# Mutating a minibinder against UPF0122 protein DBY25_05265

The binder covers a helical surface of UPF0122 protein DBY25_05265, from Eubacteriales, where aromatic and aliphatic side chains lie among charged ones. It is a 67-residue minibinder that meets this surface mainly through its first two helices.

Target sequence: MKGKDLNIALLFDFYGEMLTDKQKDVIDLYYNEDLSLAEIAEHEGISRQGVRDNIKRGESYLLELEEKLHFVENDRALRRMLSEVNELAGAIYTVNDKYVYDNRIKELSLQICKLVERYGEEEES

Starting binder: DEEEEEIQIDAFEQAVDFIKKTIKGMTPKEVISLAIKAAKVILENDGDFEKAKEEIEEIVEEAIEKR

A model of the two together, with the target as the first chain:
């Protein structure tokens, strides 16, 4: 996926609760469990054609959701921005530690890093 | 059915828009989870956001208290 670096497994992680139960199960088995269409068909009690149809429809729905809402794209942009903020805060800490020696600057730079770290932990849990 | 999916997406978009304007600082996954609940209320009210609005506000307020 050129220009946006998106894939179905990532879209499923964000939007999977919007799928029907059947689509969710089939997509999960296909992309996360790496089952073949025949294995999924046996597991779900439907034809191989039915599995293909559920995958294609689920994929189209996930892509349409992201095209309209951009949650995945926006999350990745925010994470990149926060990484840059964290790097700048680290640079501020280092300059202060080396040349300025102000405890207020030290504490503020560390607090910024803590806020960035907290965001990453909340999204991963 | 594509028409049913379009109706569901529309309700979901309205819910997302309202939640983002009402609450700041929610993660994307938190917004999606809350928007799913709100979209169901919109659909139960024939897609009429104004009829659903008070119930959605209660859902949003409950989410704020849990944070």

All structures and outcomes here are computed predictions about the interface, untested by experiment. Each design mutates the template, meaning the best binder so far, and a mutation is carried forward only if it improves on that template.

## Design 1: Glu4Gln

Binder Glu4, in helix 1, has no lasting contact with the target. Does Glu4Gln make this a better binder in the prediction?

Result: No, it is about the same. Gln4 also stays clear of the target, which probably explains why losing the charge matters little.

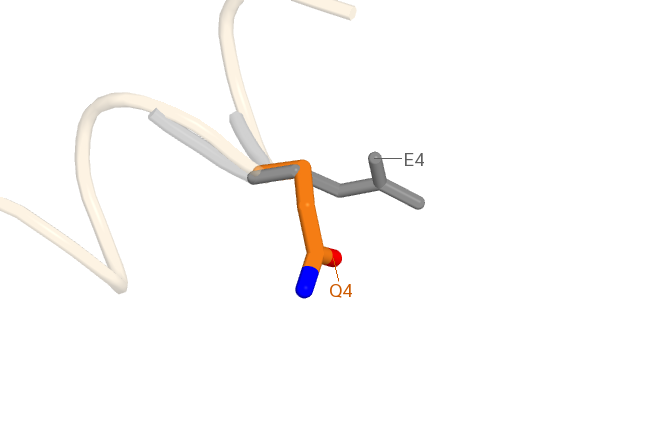
Glu4Gln, with the old side chain gray and the new one orange; target residues, blue in the close-ups, are too distant to appear here. In every panel, a dashed line is a polar contact in that particular model; some don't hold up in repeat predictions, and the text doesn't count them.

## Design 2: Ile32Ala

Binder Ile32, in helix 2, rests against target Phe14, Tyr15 and Phe71. Would Ile32Ala hurt how the binder sticks?

Result: No, it is predicted to help greatly, and Ile32Ala enters the template. Ala32 keeps only Phe71. Binder Phe12 now reaches target Tyr15 and Phe71, and binder Thr27 reaches target Tyr119, while binder Lys20 leaves Phe71. The branched isoleucine may have propped the surfaces apart, whereas a methyl group lets other residues settle in.

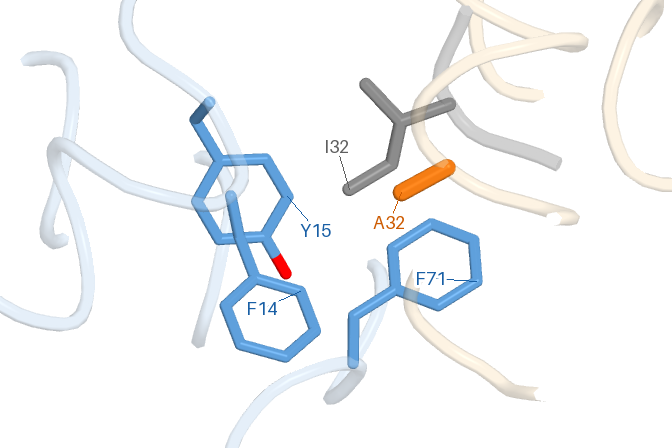
Ile32Ala beside target Phe14, Tyr15 and Phe71.

## Design 3: Glu13Arg

Binder Glu13, in helix 1, grazes target Lys68 and Leu69. Does Glu13Arg strengthen the binder's hold?

Result: No, predicted binding gets weaker. Arg13 grazes the same residues. Elsewhere, binder Pro28 gains target Leu78, and binder Glu30 comes near the similarly charged target Glu122. Repulsion there, or between arginine and Lys68, may contribute.

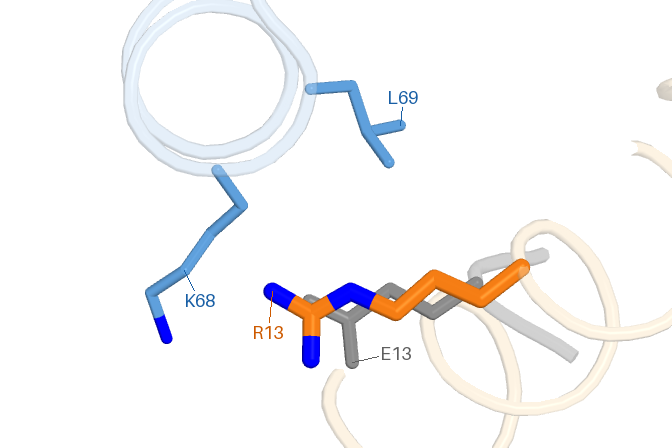
Glu13Arg beside target Lys68 and Leu69.

## Design 4: Ile36Leu

Binder Ile36, in helix 2, lies against target Glu17 and Met18. Does the Ile36Leu variant retain less predicted affinity than the template?

Result: Yes, far less. The binder can no longer be placed reliably on the target, so there are no new contacts to interpret. Leucine matches isoleucine in size but branches farther from the backbone, suggesting that shape matters here.

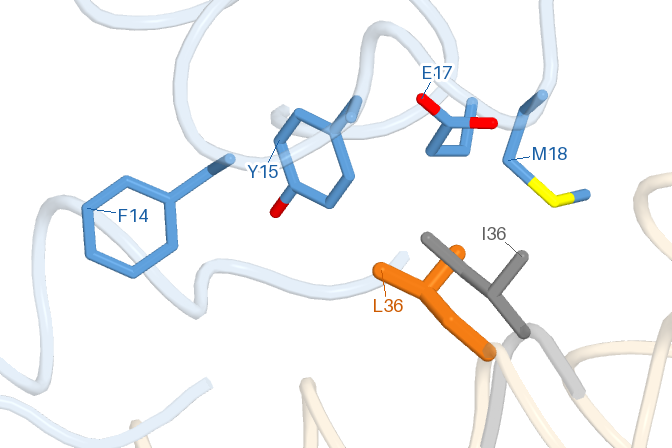
Ile36Leu with target Phe14, Tyr15, Glu17 and Met18.

## Design 5: Val16Leu

Binder Val16, in helix 1, touches target Phe71. Is Val16Leu an upgrade?

Result: No, it is a large predicted downgrade. Leu16 still meets Phe71 and binder Pro28 gains target Leu78, but binder Phe12 loses target Tyr15. The longer side chain may shift the helix away from a close fit.

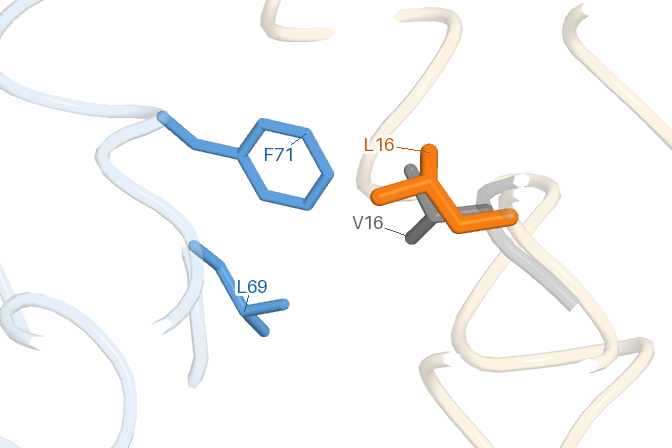
Val16Leu beside target Leu69 and Phe71.

## Design 6: Asp1Ser

Binder Asp1, in the loop that starts the chain, only brushes target Arg57. Does Asp1Ser make this a better binder?

Result: No, it is predicted to be much the same. Ser1 has no persistent target contact. Despite their opposite charges, Asp1 and Arg57 probably meet too loosely to add much.

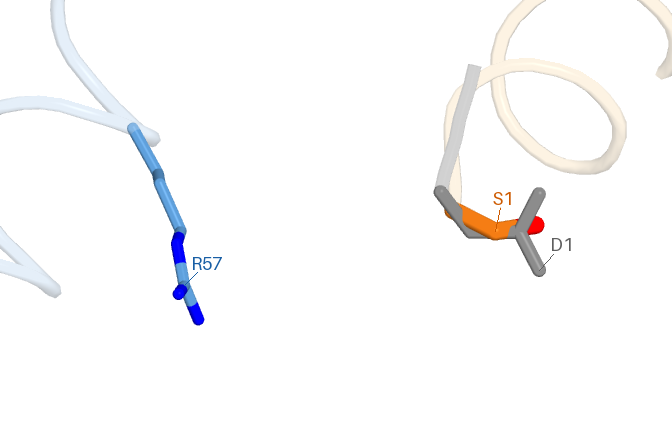
Asp1Ser near target Arg57.

## Design 7: Ile36Phe

Binder Ile36 contacts target Glu17 and Met18 from helix 2. Would an aromatic ring, through Ile36Phe, hurt how the binder sticks?

Result: Yes, it is predicted to hurt. Phe36 keeps those partners, but binder Lys40 loses its hydrogen bond to the backbone of Glu17, and binder Glu30 approaches the negative target Glu122. As with leucine, hydrophobicity seems insufficient without isoleucine's shape.

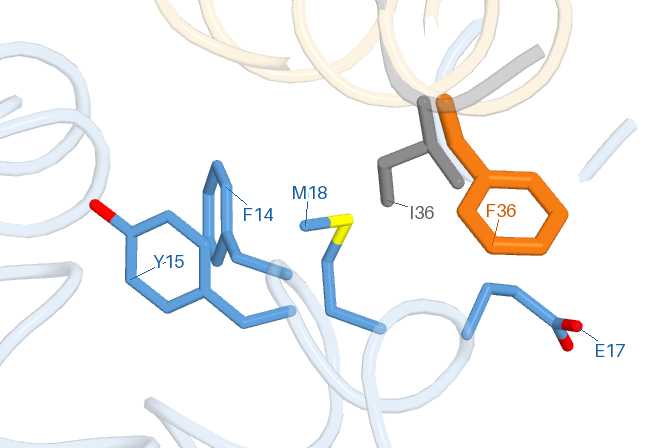
Ile36Phe with target Phe14, Tyr15, Glu17 and Met18.

## Design 8: Phe12Tyr

Binder Phe12, in helix 1, nestles among target Tyr15, Met18, Leu65, Leu69 and Phe71. Does Phe12Tyr strengthen the binder's hold?

Result: No, predicted binding stays roughly where it was. Tyr12 keeps all but Phe71, and binder Lys40 loses its hydrogen bond to the backbone of target Glu17. The site appears to tolerate the added hydroxyl without benefiting from it.

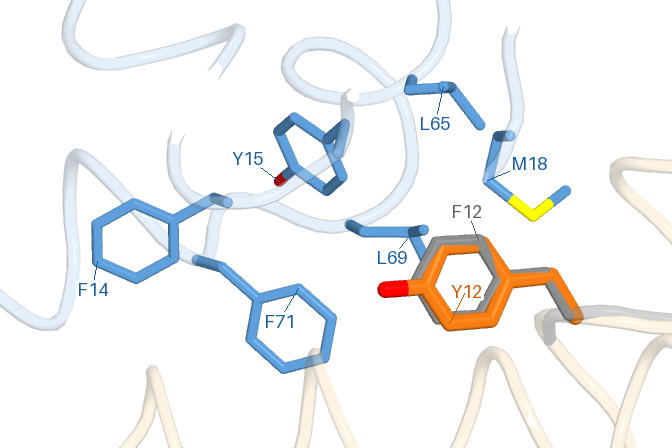
Phe12Tyr among target Phe14, Tyr15, Met18, Leu65, Leu69 and Phe71.

## Design 9: Phe12Leu

Phe12Leu removes the binder ring that touches target Tyr15, Met18, Leu65, Leu69 and Phe71. Does this variant retain less affinity than the template?

Result: No, it is predicted to hold more, and Phe12Leu joins Ile32Ala in the template. Leu12 touches only Met18 and Leu69, and binder Ile36 loses target Glu17. These losses do not explain the gain. Possibly a smaller aliphatic group fits with less strain than either aromatic ring.

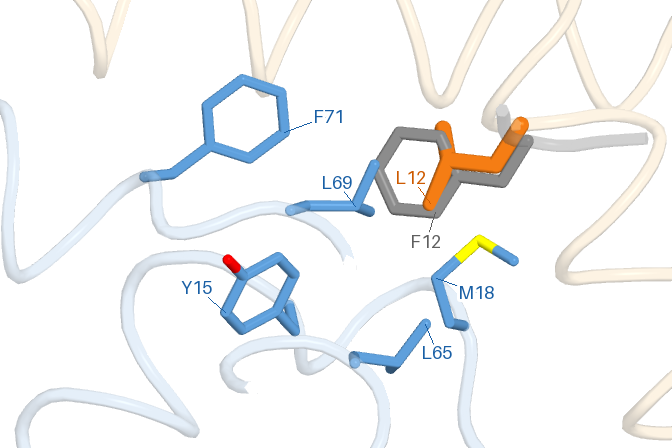
Phe12Leu among target Tyr15, Met18, Leu65, Leu69 and Phe71.

## Design 10: Glu13Leu

Binder Glu13 lies just within reach of target Lys68 and Leu69. Is Glu13Leu an upgrade?

Result: No, the prediction is more of a sidegrade. Leu13 settles against Leu69. That hydrophobic contact may make up for a lost weak attraction to Lys68, so a negative charge seems dispensable here.

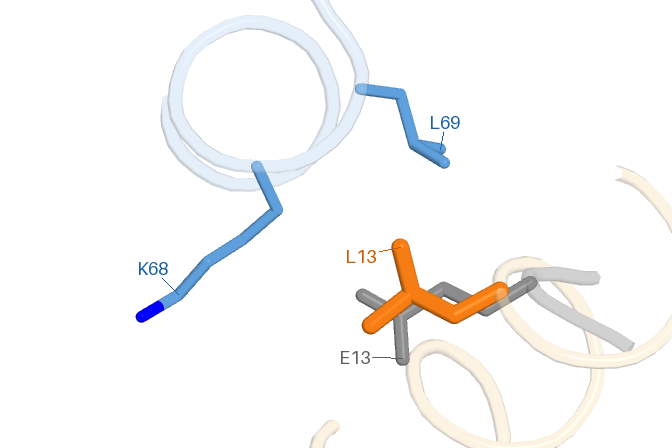
Glu13Leu beside target Lys68 and Leu69.

## Design 11: Arg67Glu

Binder Arg67, in the loop ending the chain, makes no regular contact with the target. Does Arg67Glu make this a better binder?

Result: No, the prediction is essentially unchanged. Glu67 finds no stable partner either, which is probably why reversing the charge has so little effect.

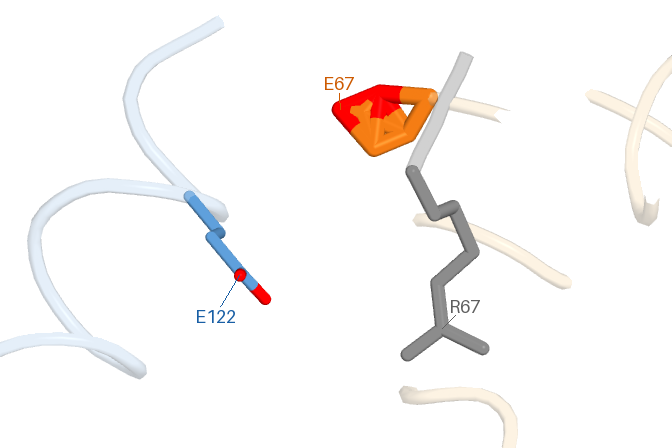
Arg67Glu with target Glu122.

## Design 12: Pro28Leu

Binder Pro28, at the start of helix 2, sits against target Asn74 and Asp75. Would Pro28Leu hurt how the binder sticks?

Result: Yes, it is predicted to hurt badly. No dependable bound arrangement emerges, leaving the cause uncertain. Proline's compact ring restricts the backbone and often suits a helix's first turn, so leucine may spoil both the local shape and the fit.

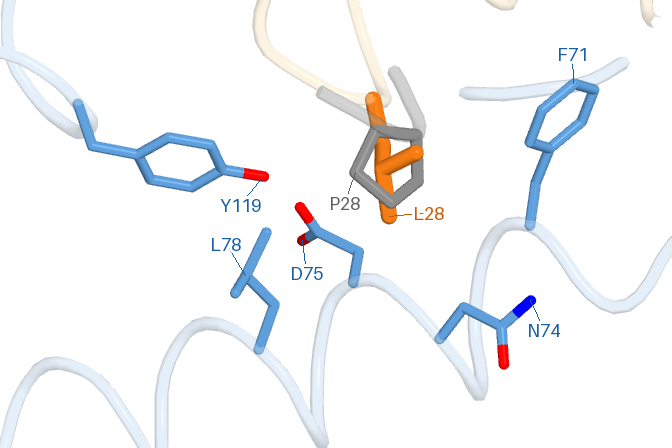
Pro28Leu with target Phe71, Asn74, Asp75, Leu78 and Tyr119.

## Design 13: Arg67Lys

The binder's terminal Arg67 has no settled partner on the target. Does Arg67Lys, which preserves the positive charge, strengthen the binder's hold?

Result: No, computed binding stays about level. Lys67 is just as unengaged. Together with the glutamate variant, this suggests that the position lies outside the working interface.

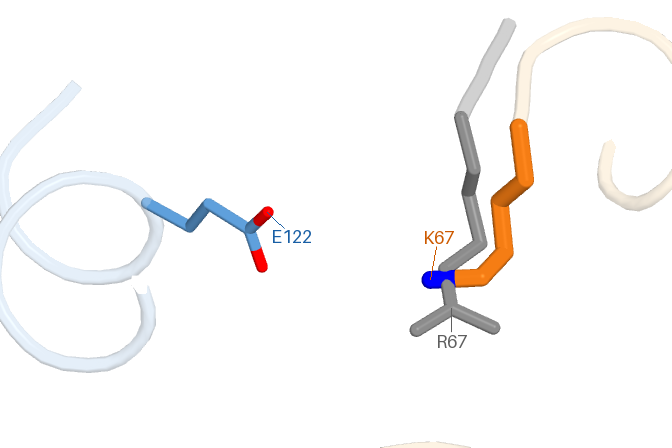
Arg67Lys with target Glu122.

## Design 14: Glu5Met

Binder Glu5, in helix 1, leans on target Tyr61, close to the like charge of target Glu64. Does the Glu5Met variant retain less affinity than the template?

Result: Yes, it is predicted to retain less. Met5 touches Tyr61 and Glu64, but binder Ile9 loses both, while binder Ile36 gains target Tyr15. Methionine may displace its neighbour Ile9, at a cost that outweighs removing the repulsion.

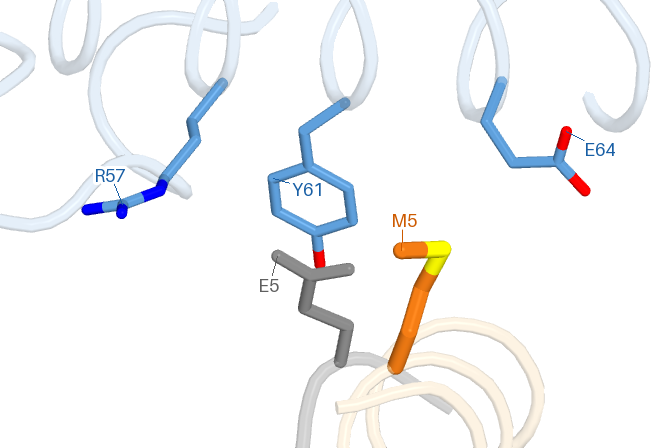
Glu5Met near target Arg57, Tyr61 and Glu64.

## Design 15: Glu13Asp

Binder Glu13 skims target Lys68 and Leu69. Is Glu13Asp, with the same charge on a shorter side chain, an upgrade?

Result: No, it is a predicted downgrade. Asp13 skims only Leu69, and binder Val31 loses target Phe71. Aspartate has less reach than glutamate and favors helices less than glutamate or leucine, either of which could loosen the fit.

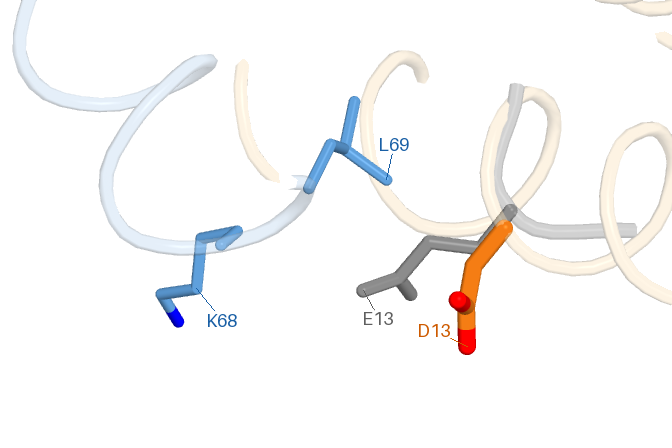
Glu13Asp beside target Lys68 and Leu69.

## Design 16: Glu2Thr

Binder Glu2, at the start of helix 1, does not consistently touch the target. Does Glu2Thr make this a better binder?

Result: No, there is no real predicted difference. Thr2 also stays off the target, so the change probably leaves the interface alone.

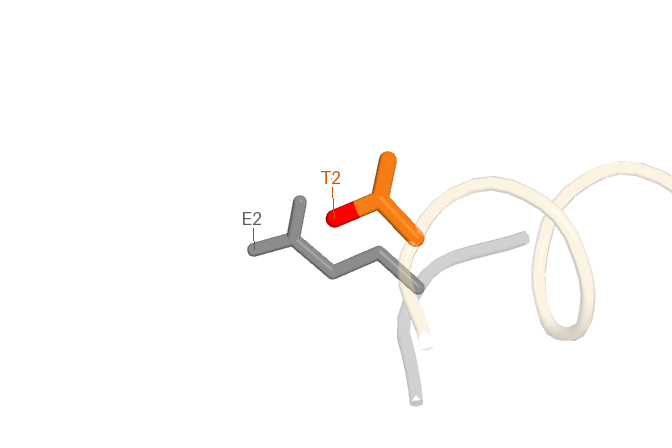
Glu2Thr, with no target residue near enough to draw.

## Design 17: Ile9Trp

Binder Ile9, in helix 1, presses against target Tyr61 and Glu64. Would Ile9Trp hurt how the binder sticks?

Result: Yes, it is expected to hurt. Trp9 keeps those partners and adds target Leu65 and Lys68. Binder Ile36 gains target Tyr15 and Glu17, while binder Glu5 loses Tyr61. The contacts alone do not account for the decline, though the bulky ring may crowd helix 1.

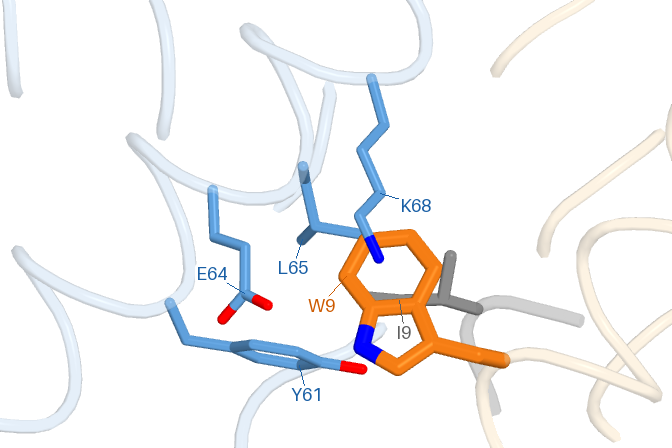
Ile9Trp among target Tyr61, Glu64, Leu65 and Lys68.

## Design 18: Val31Leu

Binder Val31, in helix 2, touches target Phe71. Does Val31Leu strengthen the binder's hold?

Result: Yes, it strengthens predicted binding, and Val31Leu joins Phe12Leu/Ile32Ala in the template. Leu31 has the same partner, so no new contact explains the gain. Its extra carbon may fill the space beside the ring more snugly. The same substitution at binder position 16 is heavily penalized, suggesting that the room around Phe71 is uneven.

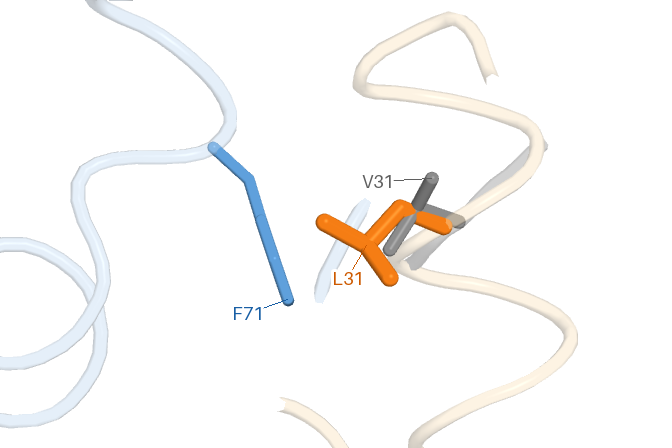
Val31Leu beside target Phe71.

## Design 19: Asp1Ser

In this template, binder Asp1 sits at the chain's tip with no lasting target contact. Does the Asp1Ser variant retain less affinity than the template?

Result: No, predicted affinity is about the same. Ser1 forms a backbone hydrogen bond with target Arg57, but a bond at an exposed, probably mobile terminus may be worth little.

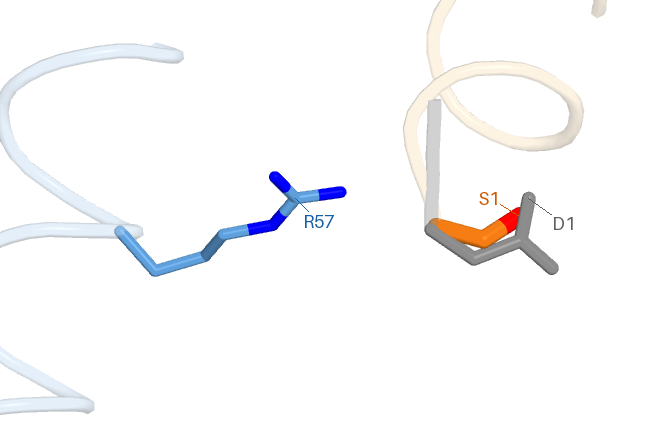
Asp1Ser near target Arg57.

## Phe12Leu/Val31Leu/Ile32Ala and what the target wants

The best design is Phe12Leu/Val31Leu/Ile32Ala. It is predicted to bind far better than the starting binder, and its interface is modelled with confidence.

Final binder: DEEEEEIQIDALEQAVDFIKKTIKGMTPKELASLAIKAAKVILENDGDFEKAKEEIEEIVEEAIEKR

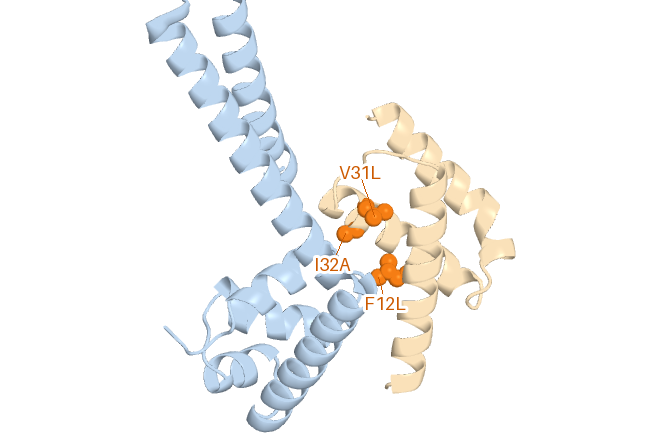
The final complex, with the target pale blue, the binder pale orange and the side chains of Phe12Leu/Val31Leu/Ile32Ala as orange spheres.

The predictions favor closely sized aliphatic side chains around target Phe71: valine at binder position 16, leucine at 31 and, above all, a small alanine at 32. Nearby, they favor binder Leu12 over an aromatic ring against target Met18 and Leu69, and binder Ile36 against Met18. Binder Pro28 suits target Asn74 and Asp75, while binder Ile9 suits target Tyr61, Glu64 and Lys68.

Polar contacts border this core. Binder Gln8 and Thr27 hydrogen-bond to target Tyr61 and Glu123 respectively, and binder Lys29 and Lys40 form salt bridges with target Asp13 and Glu17. None of these is mutated, so their individual worth is unknown. Binder position 5 does better with glutamate than methionine, and position 13 accepts glutamate or leucine. The mutations tried at binder positions 1, 2, 4 and 67 make little difference.

The predictions argue most strongly against leucine at binder positions 16, 28 and 36, and also against tryptophan at 9, phenylalanine at 36, and arginine or aspartate at 13. On this surface, they appear to favor a side chain that fits its space over one that simply touches more of the target.